# Single substitutions in a minibinder against an N-acetyltransferase domain

A glutamate stood out at the binding site on the target, an N-acetyltransferase domain-containing protein: it lay on a helix beside a patch of leucines and paired with two binder arginines at once. The 69-residue starting minibinder covered this surface with helix 2, while helix 1 and a loop near its C terminus reached the target's N-terminal region.

Target sequence: MNNMKIGIFSDDVEYDLSHFDCGEESLNTFLTAHLKRQHRGKFLRGYVLVASGEKPRVLGYYTLSGSCFEKAYLPSKTQQKRVPYKNVPSVTLGRLAIDKRFQGQGLGELLVTHALKTVYLASFAVGIHGIFVEALNDSAKNFYLKLGFIALQAENENTLFLPTKTIERLFAD

Starting binder sequence: MSKMSTFDKIFKLNAKLQKAFKKNDAKLLKRMAEDEDFDEDEYKIERLKYRIKMFRKKGGFGDESEEDN

Nothing here was measured; all structures and outcomes were computed. Each trial made one substitution in the parent, the best design up to that point.

## Trial 1: E64K

Owing to E64K, the complex was predicted to weaken. Neither glutamate nor lysine at this loop position held a lasting contact with the target. Elsewhere, binder N14 gained a hydrogen bond to the backbone of target Q105, and binder F61 moved from target M4 to H114 and K117. These changes did not explain the loss, and E64 was retained.

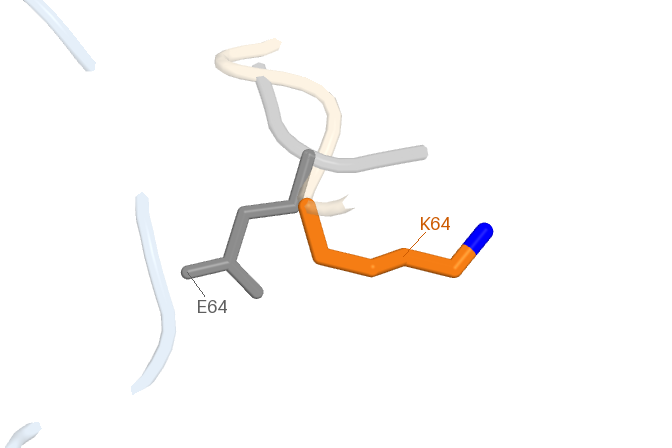
E64K, with the old side chain in gray and the new in orange; target residues, otherwise blue, are too distant to be drawn. In every panel, a dashed line is a polar contact in that particular model; the text goes by what most predictions agree on, which may be fewer bonds.

## Trial 2: I45V

The I45V variant's predicted affinity was lower than the parent's. In helix 2, I45 lay against target R169 and L170, whereas valine, one carbon smaller, reached only R169. Reduced hydrophobic coverage of the leucine was the likely cost, and the substitution was discarded.

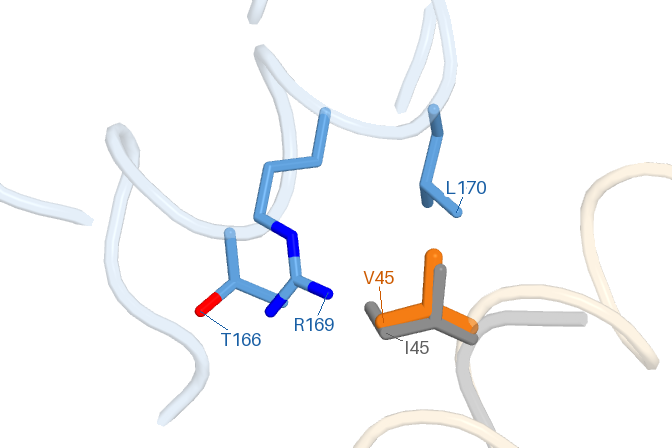
I45V with target T166, R169 and L170.

## Trial 3: K49E

With K49E on the binder, predicted affinity fell far below that of the parent. K49, in helix 2, had rested against target L170, and the variant could not be placed reliably on the target. Lysine's long aliphatic stem can cover a leucine, whereas glutamate may have brought its charge too near that nonpolar surface. K49 was kept.

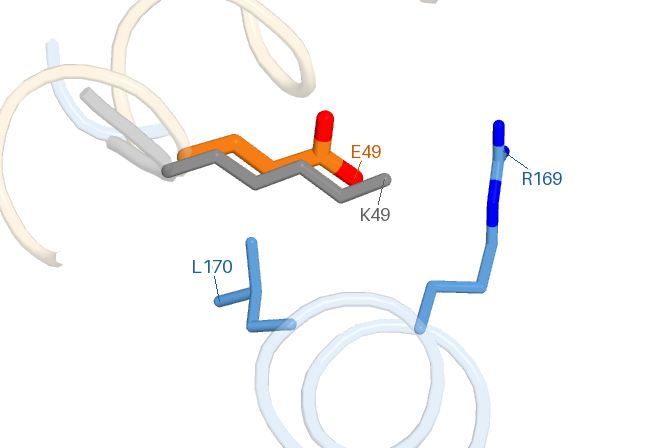
K49E with target R169 and L170.

## Trial 4: L48W

L48W was computed to be unfavorable for binding. L48, in helix 2, sat against target L147 and L170. Tryptophan kept both, added target V112 and L116, and formed a hydrogen bond to target T113. However, binder K44 lost its hydrogen bond to the backbone of target L145, and binder R47 lost its packing with target K146. The bulky ring may have made its contacts at the expense of its neighbors' fit, and the parent kept L48.

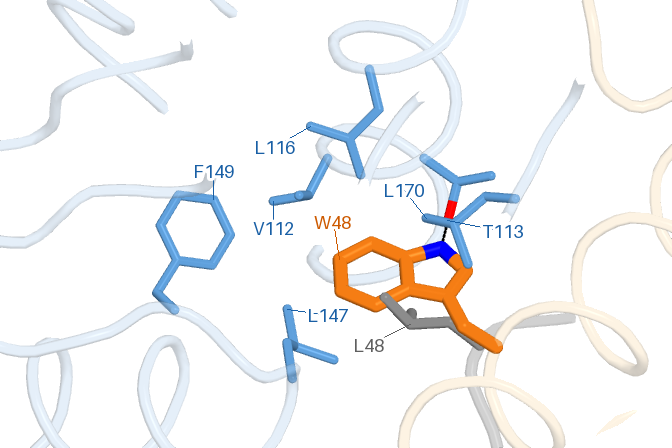
L48W with target V112, T113, L116, L147, F149 and L170.

## Trial 5: R47H

As a result of R47H, the modelled complex weakened sharply. R47, in helix 2, had formed a salt bridge with target E109 and lain against target K146 despite their like charges. No dependable binding geometry emerged for the variant. Histidine, shorter and mostly neutral, probably could not replace the salt bridge, and R47 stayed.

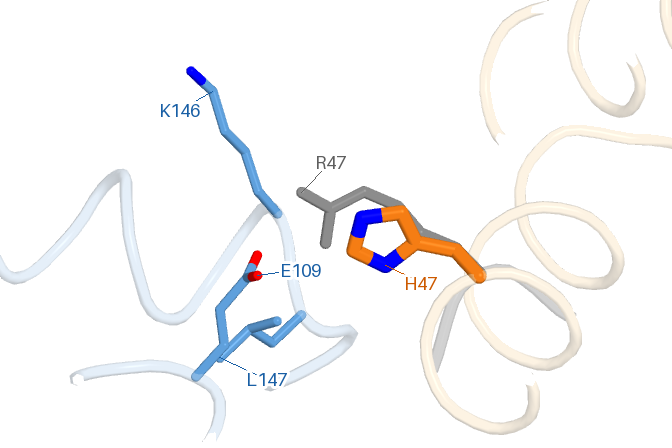
R47H with target E109, K146 and L147.

## Trial 6: K9F

Compared with the parent, the K9F variant had a much lower predicted affinity. K9, in helix 1, had contacted target N3, and the variant's position on the target was uncertain. An aromatic ring may suit this polar neighbor poorly, although that one contact did not account for so large a loss. The substitution was dropped.

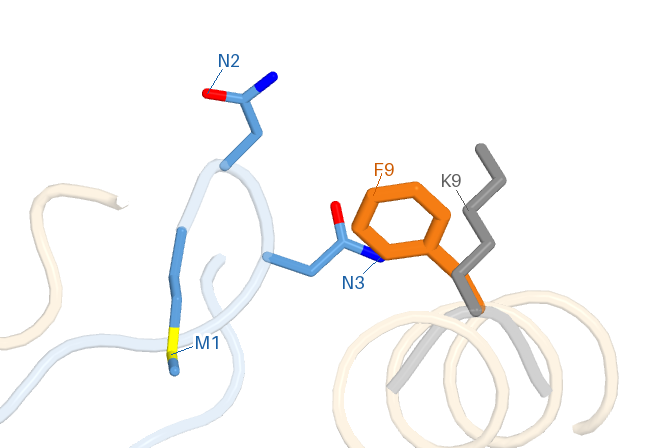
K9F with target M1, N2 and N3.

## Trial 7: K58H

In the K58H variant, predicted affinity increased relative to the parent. Neither residue at this helix 2 position made persistent contact with the target. Nearby, binder F61 left target M4 for T113, H114 and K117, but similar shifts had accompanied losses in trials 1 and 4, so the gain remained unexplained. The variant became the parent.

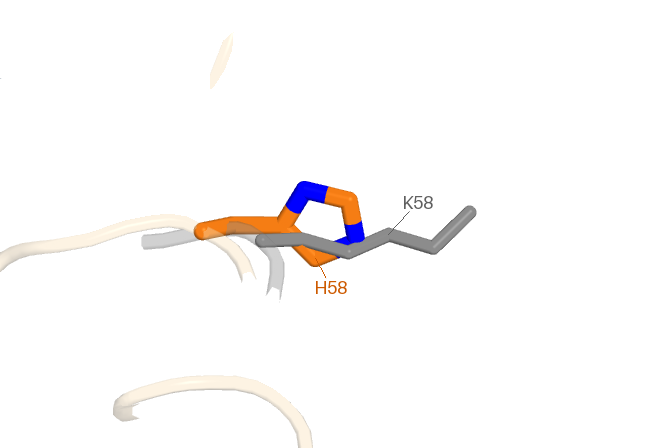
K58H, with no target residue near enough to be drawn.

## Trial 8: G60E

The predicted effect of G60E on binding was unfavorable. G60, in the binder's loop, had made backbone-to-backbone hydrogen bonds with M4 and I6 on a target strand. Glutamate lost these bonds and only grazed target M4, K5 and I6. A carboxylate was probably hard to accommodate beside the nonpolar side chains there, and it was not adopted.

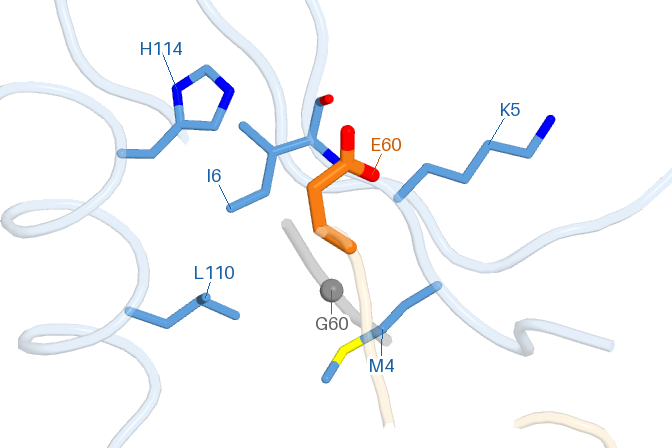
G60E with target M4, K5, I6, L110 and H114.

## Trial 9: F7D

Owing to F7D, the complex was predicted to strengthen. In helix 1, F7 had leaned on target A51, R57 and F102. Aspartate kept the F102 contact and formed salt bridges with target R57 and R101. Matching the charge of two arginines apparently outweighed the lost aromatic packing, and F7D was carried forward with K58H.

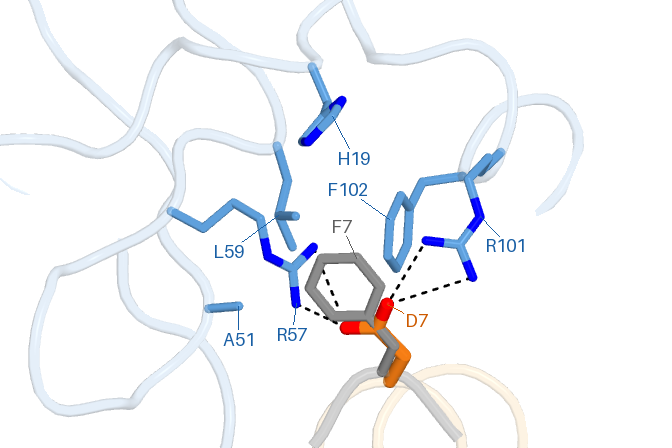
F7D with target residues including A51, R57, R101 and F102.

## Trial 10: I52V

The I52V variant's computed affinity was far lower than the parent's. I52, in helix 2, had fitted against target T113, L170 and F171. Valine no longer reached L170, and binder R51 and F55 both lost their packing with target E109. As in trial 2, a shorter side chain gave up contact with target L170, and here the loosening seemed to spread along the helix. I52 was retained.

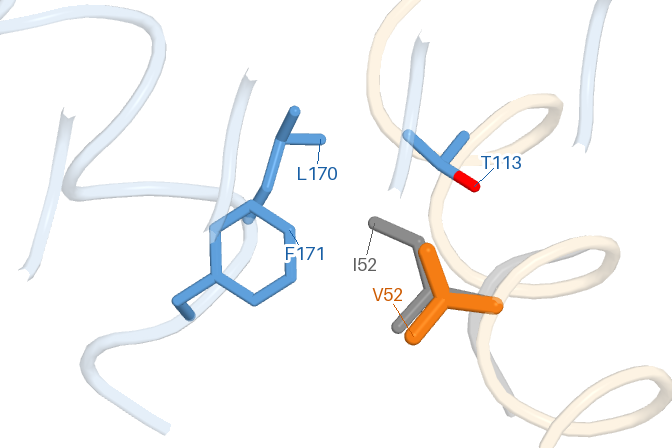
I52V with target T113, L170 and F171.

## Trial 11: L13M

With L13M on the binder, predicted affinity roughly matched that of the parent. L13, in helix 1, had touched target M1, while methionine found no stable partner. Binder R47 and F61 regained packing with target K146 and L110, respectively. These changes were either minor or offset one another, and the parent kept L13.

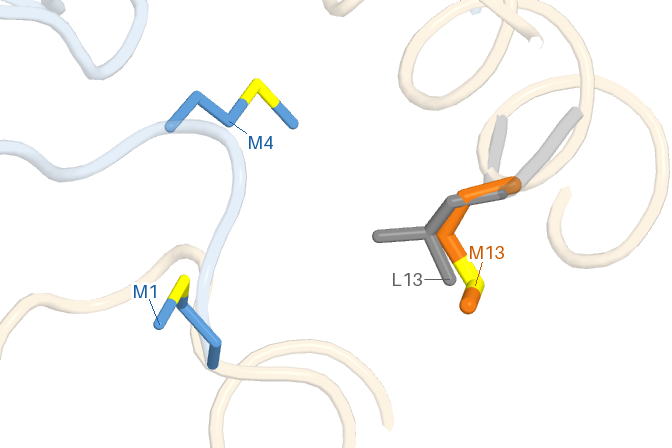
L13M with target M1 and M4.

## Trial 12: R51Q

R51Q was predicted to be unfavorable for binding. R51, in helix 2, had both packed against target E109 and formed a salt bridge with it, whereas neutral glutamine only brushed target E109 and L147. Binder G60 gained a backbone hydrogen bond with target I6, and binder F61 reached target L110, but these apparently did not make up for the lost charge pair. R51 stayed.

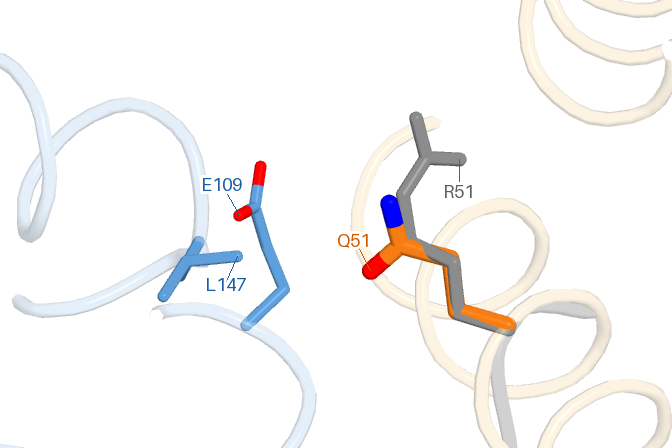
R51Q with target E109 and L147.

## Trial 13: K44Q

Because of K44Q, the modelled complex weakened. K44, in helix 2, had donated a hydrogen bond to the backbone of target L145 and lain against target G148. Glutamine bonded to the backbone of target K146 instead and gave up G148, while binder R51 lost its packing with target E109. Lysine's reach and positive charge may better suit the exposed carbonyls at the end of this target helix, and K44 was kept.

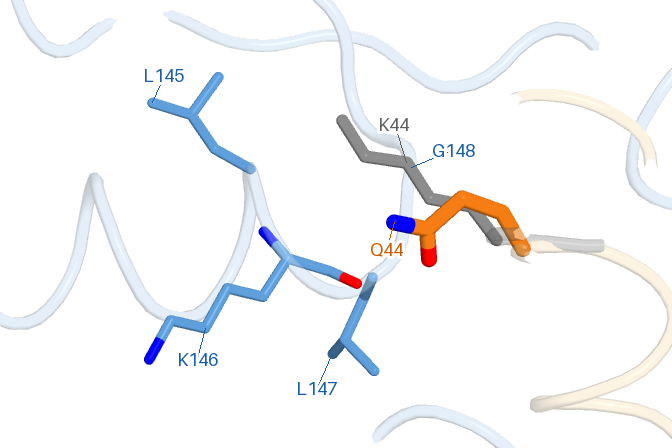
K44Q with target L145, K146, L147 and G148.

## Trial 14: G60L

The G60L variant's predicted affinity was higher than the parent's. In this parent, loop residue G60 made only glancing contact with target I6 and L110. Leucine settled against target M4 and L110 and formed a backbone-to-backbone hydrogen bond with target I6, while binder F61 also gained contact with L110. Together with G60E, this suggested that the site had room for a side chain but preferred a nonpolar one. G60L joined the parent.

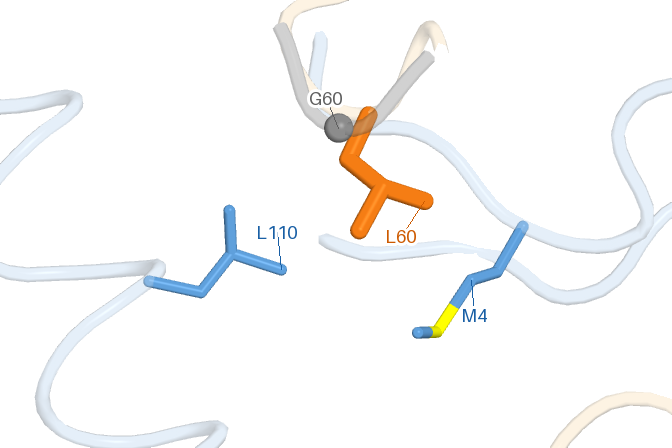
G60L with target M4 and L110.

## Trial 15: H58Q

In the H58Q variant, computed affinity was about level with the parent's. Histidine and glutamine, at the end of helix 2, each only skimmed target N2, and no other contact changed. The earlier benefit of K58H may therefore have come from removing lysine more than from adding histidine. H58 remained.

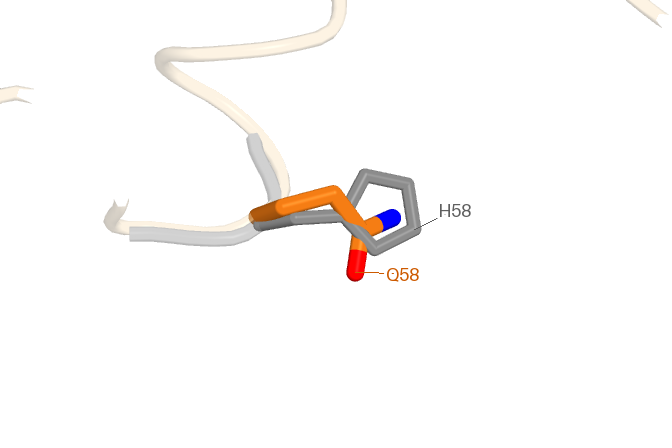
H58Q, with no target residue close enough to be shown.

## Trial 16: R51Q

R51Q, now made in the parent carrying L60, had essentially no predicted effect on binding. Glutamine gave up the salt bridge to target E109 but stayed packed against that residue, and binder R47 lost its own bridge to E109. The parents in trials 12 and 16 differed only by G60L, so the added loop packing may have made these charge pairs less necessary. The substitution was not adopted.

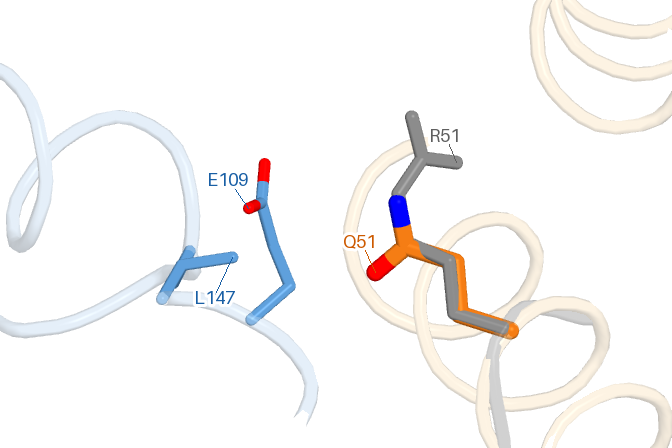
R51Q with target E109 and L147.

## The final design and the target's preferences

The best design was the F7D/K58H/G60L variant. It was predicted to bind far better than the starting binder, and its interface was modelled with confidence.

Final binder sequence: MSKMSTDDKIFKLNAKLQKAFKKNDAKLLKRMAEDEDFDEDEYKIERLKYRIKMFRKHGLFGDESEEDN

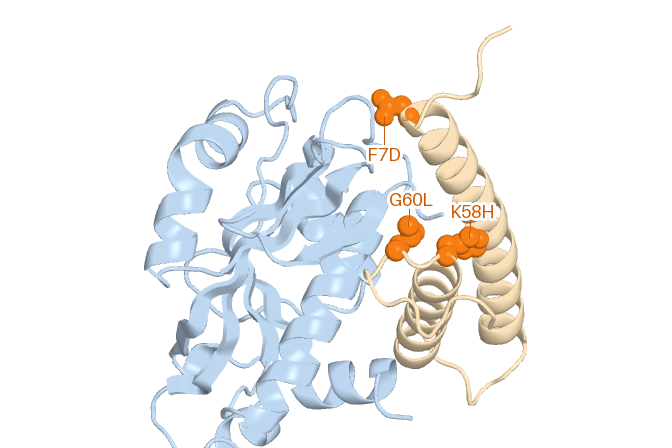
The whole final complex, with the target in pale blue, the binder in pale orange and the side chains that differ from the start as orange spheres.

The predictions favored a closely fitted nonpolar face on helix 2, with binder I45, L48, I52 and the stem of K49 gathered around target L170. At its edge they favored long, positively charged side chains: binder K44 at the backbone of target L145, and binder R47 and R51 at target E109. The arginine at position 51 became replaceable by glutamine once L60 was present.

On helix 1, the predictions favored aspartate at position 7, facing target R57 and R101. Binder I10 and F11 against target F102, and binder N14 at target Q105, also formed part of the interface but were not varied. In the loop, leucine was preferred at position 60 against target M4 and L110, alongside binder F61, which covered target L110, T113, H114 and K117. Histidine or glutamine served better than lysine at position 58, for reasons the contacts did not reveal.

The changes to avoid in the binder, according to the predictions, were shortening I45 or I52 to valine, enlarging L48 to tryptophan, placing glutamate at position 49 or 60, reversing the charge of E64, and making the charge-removing substitutions K9F, K44Q or R47H.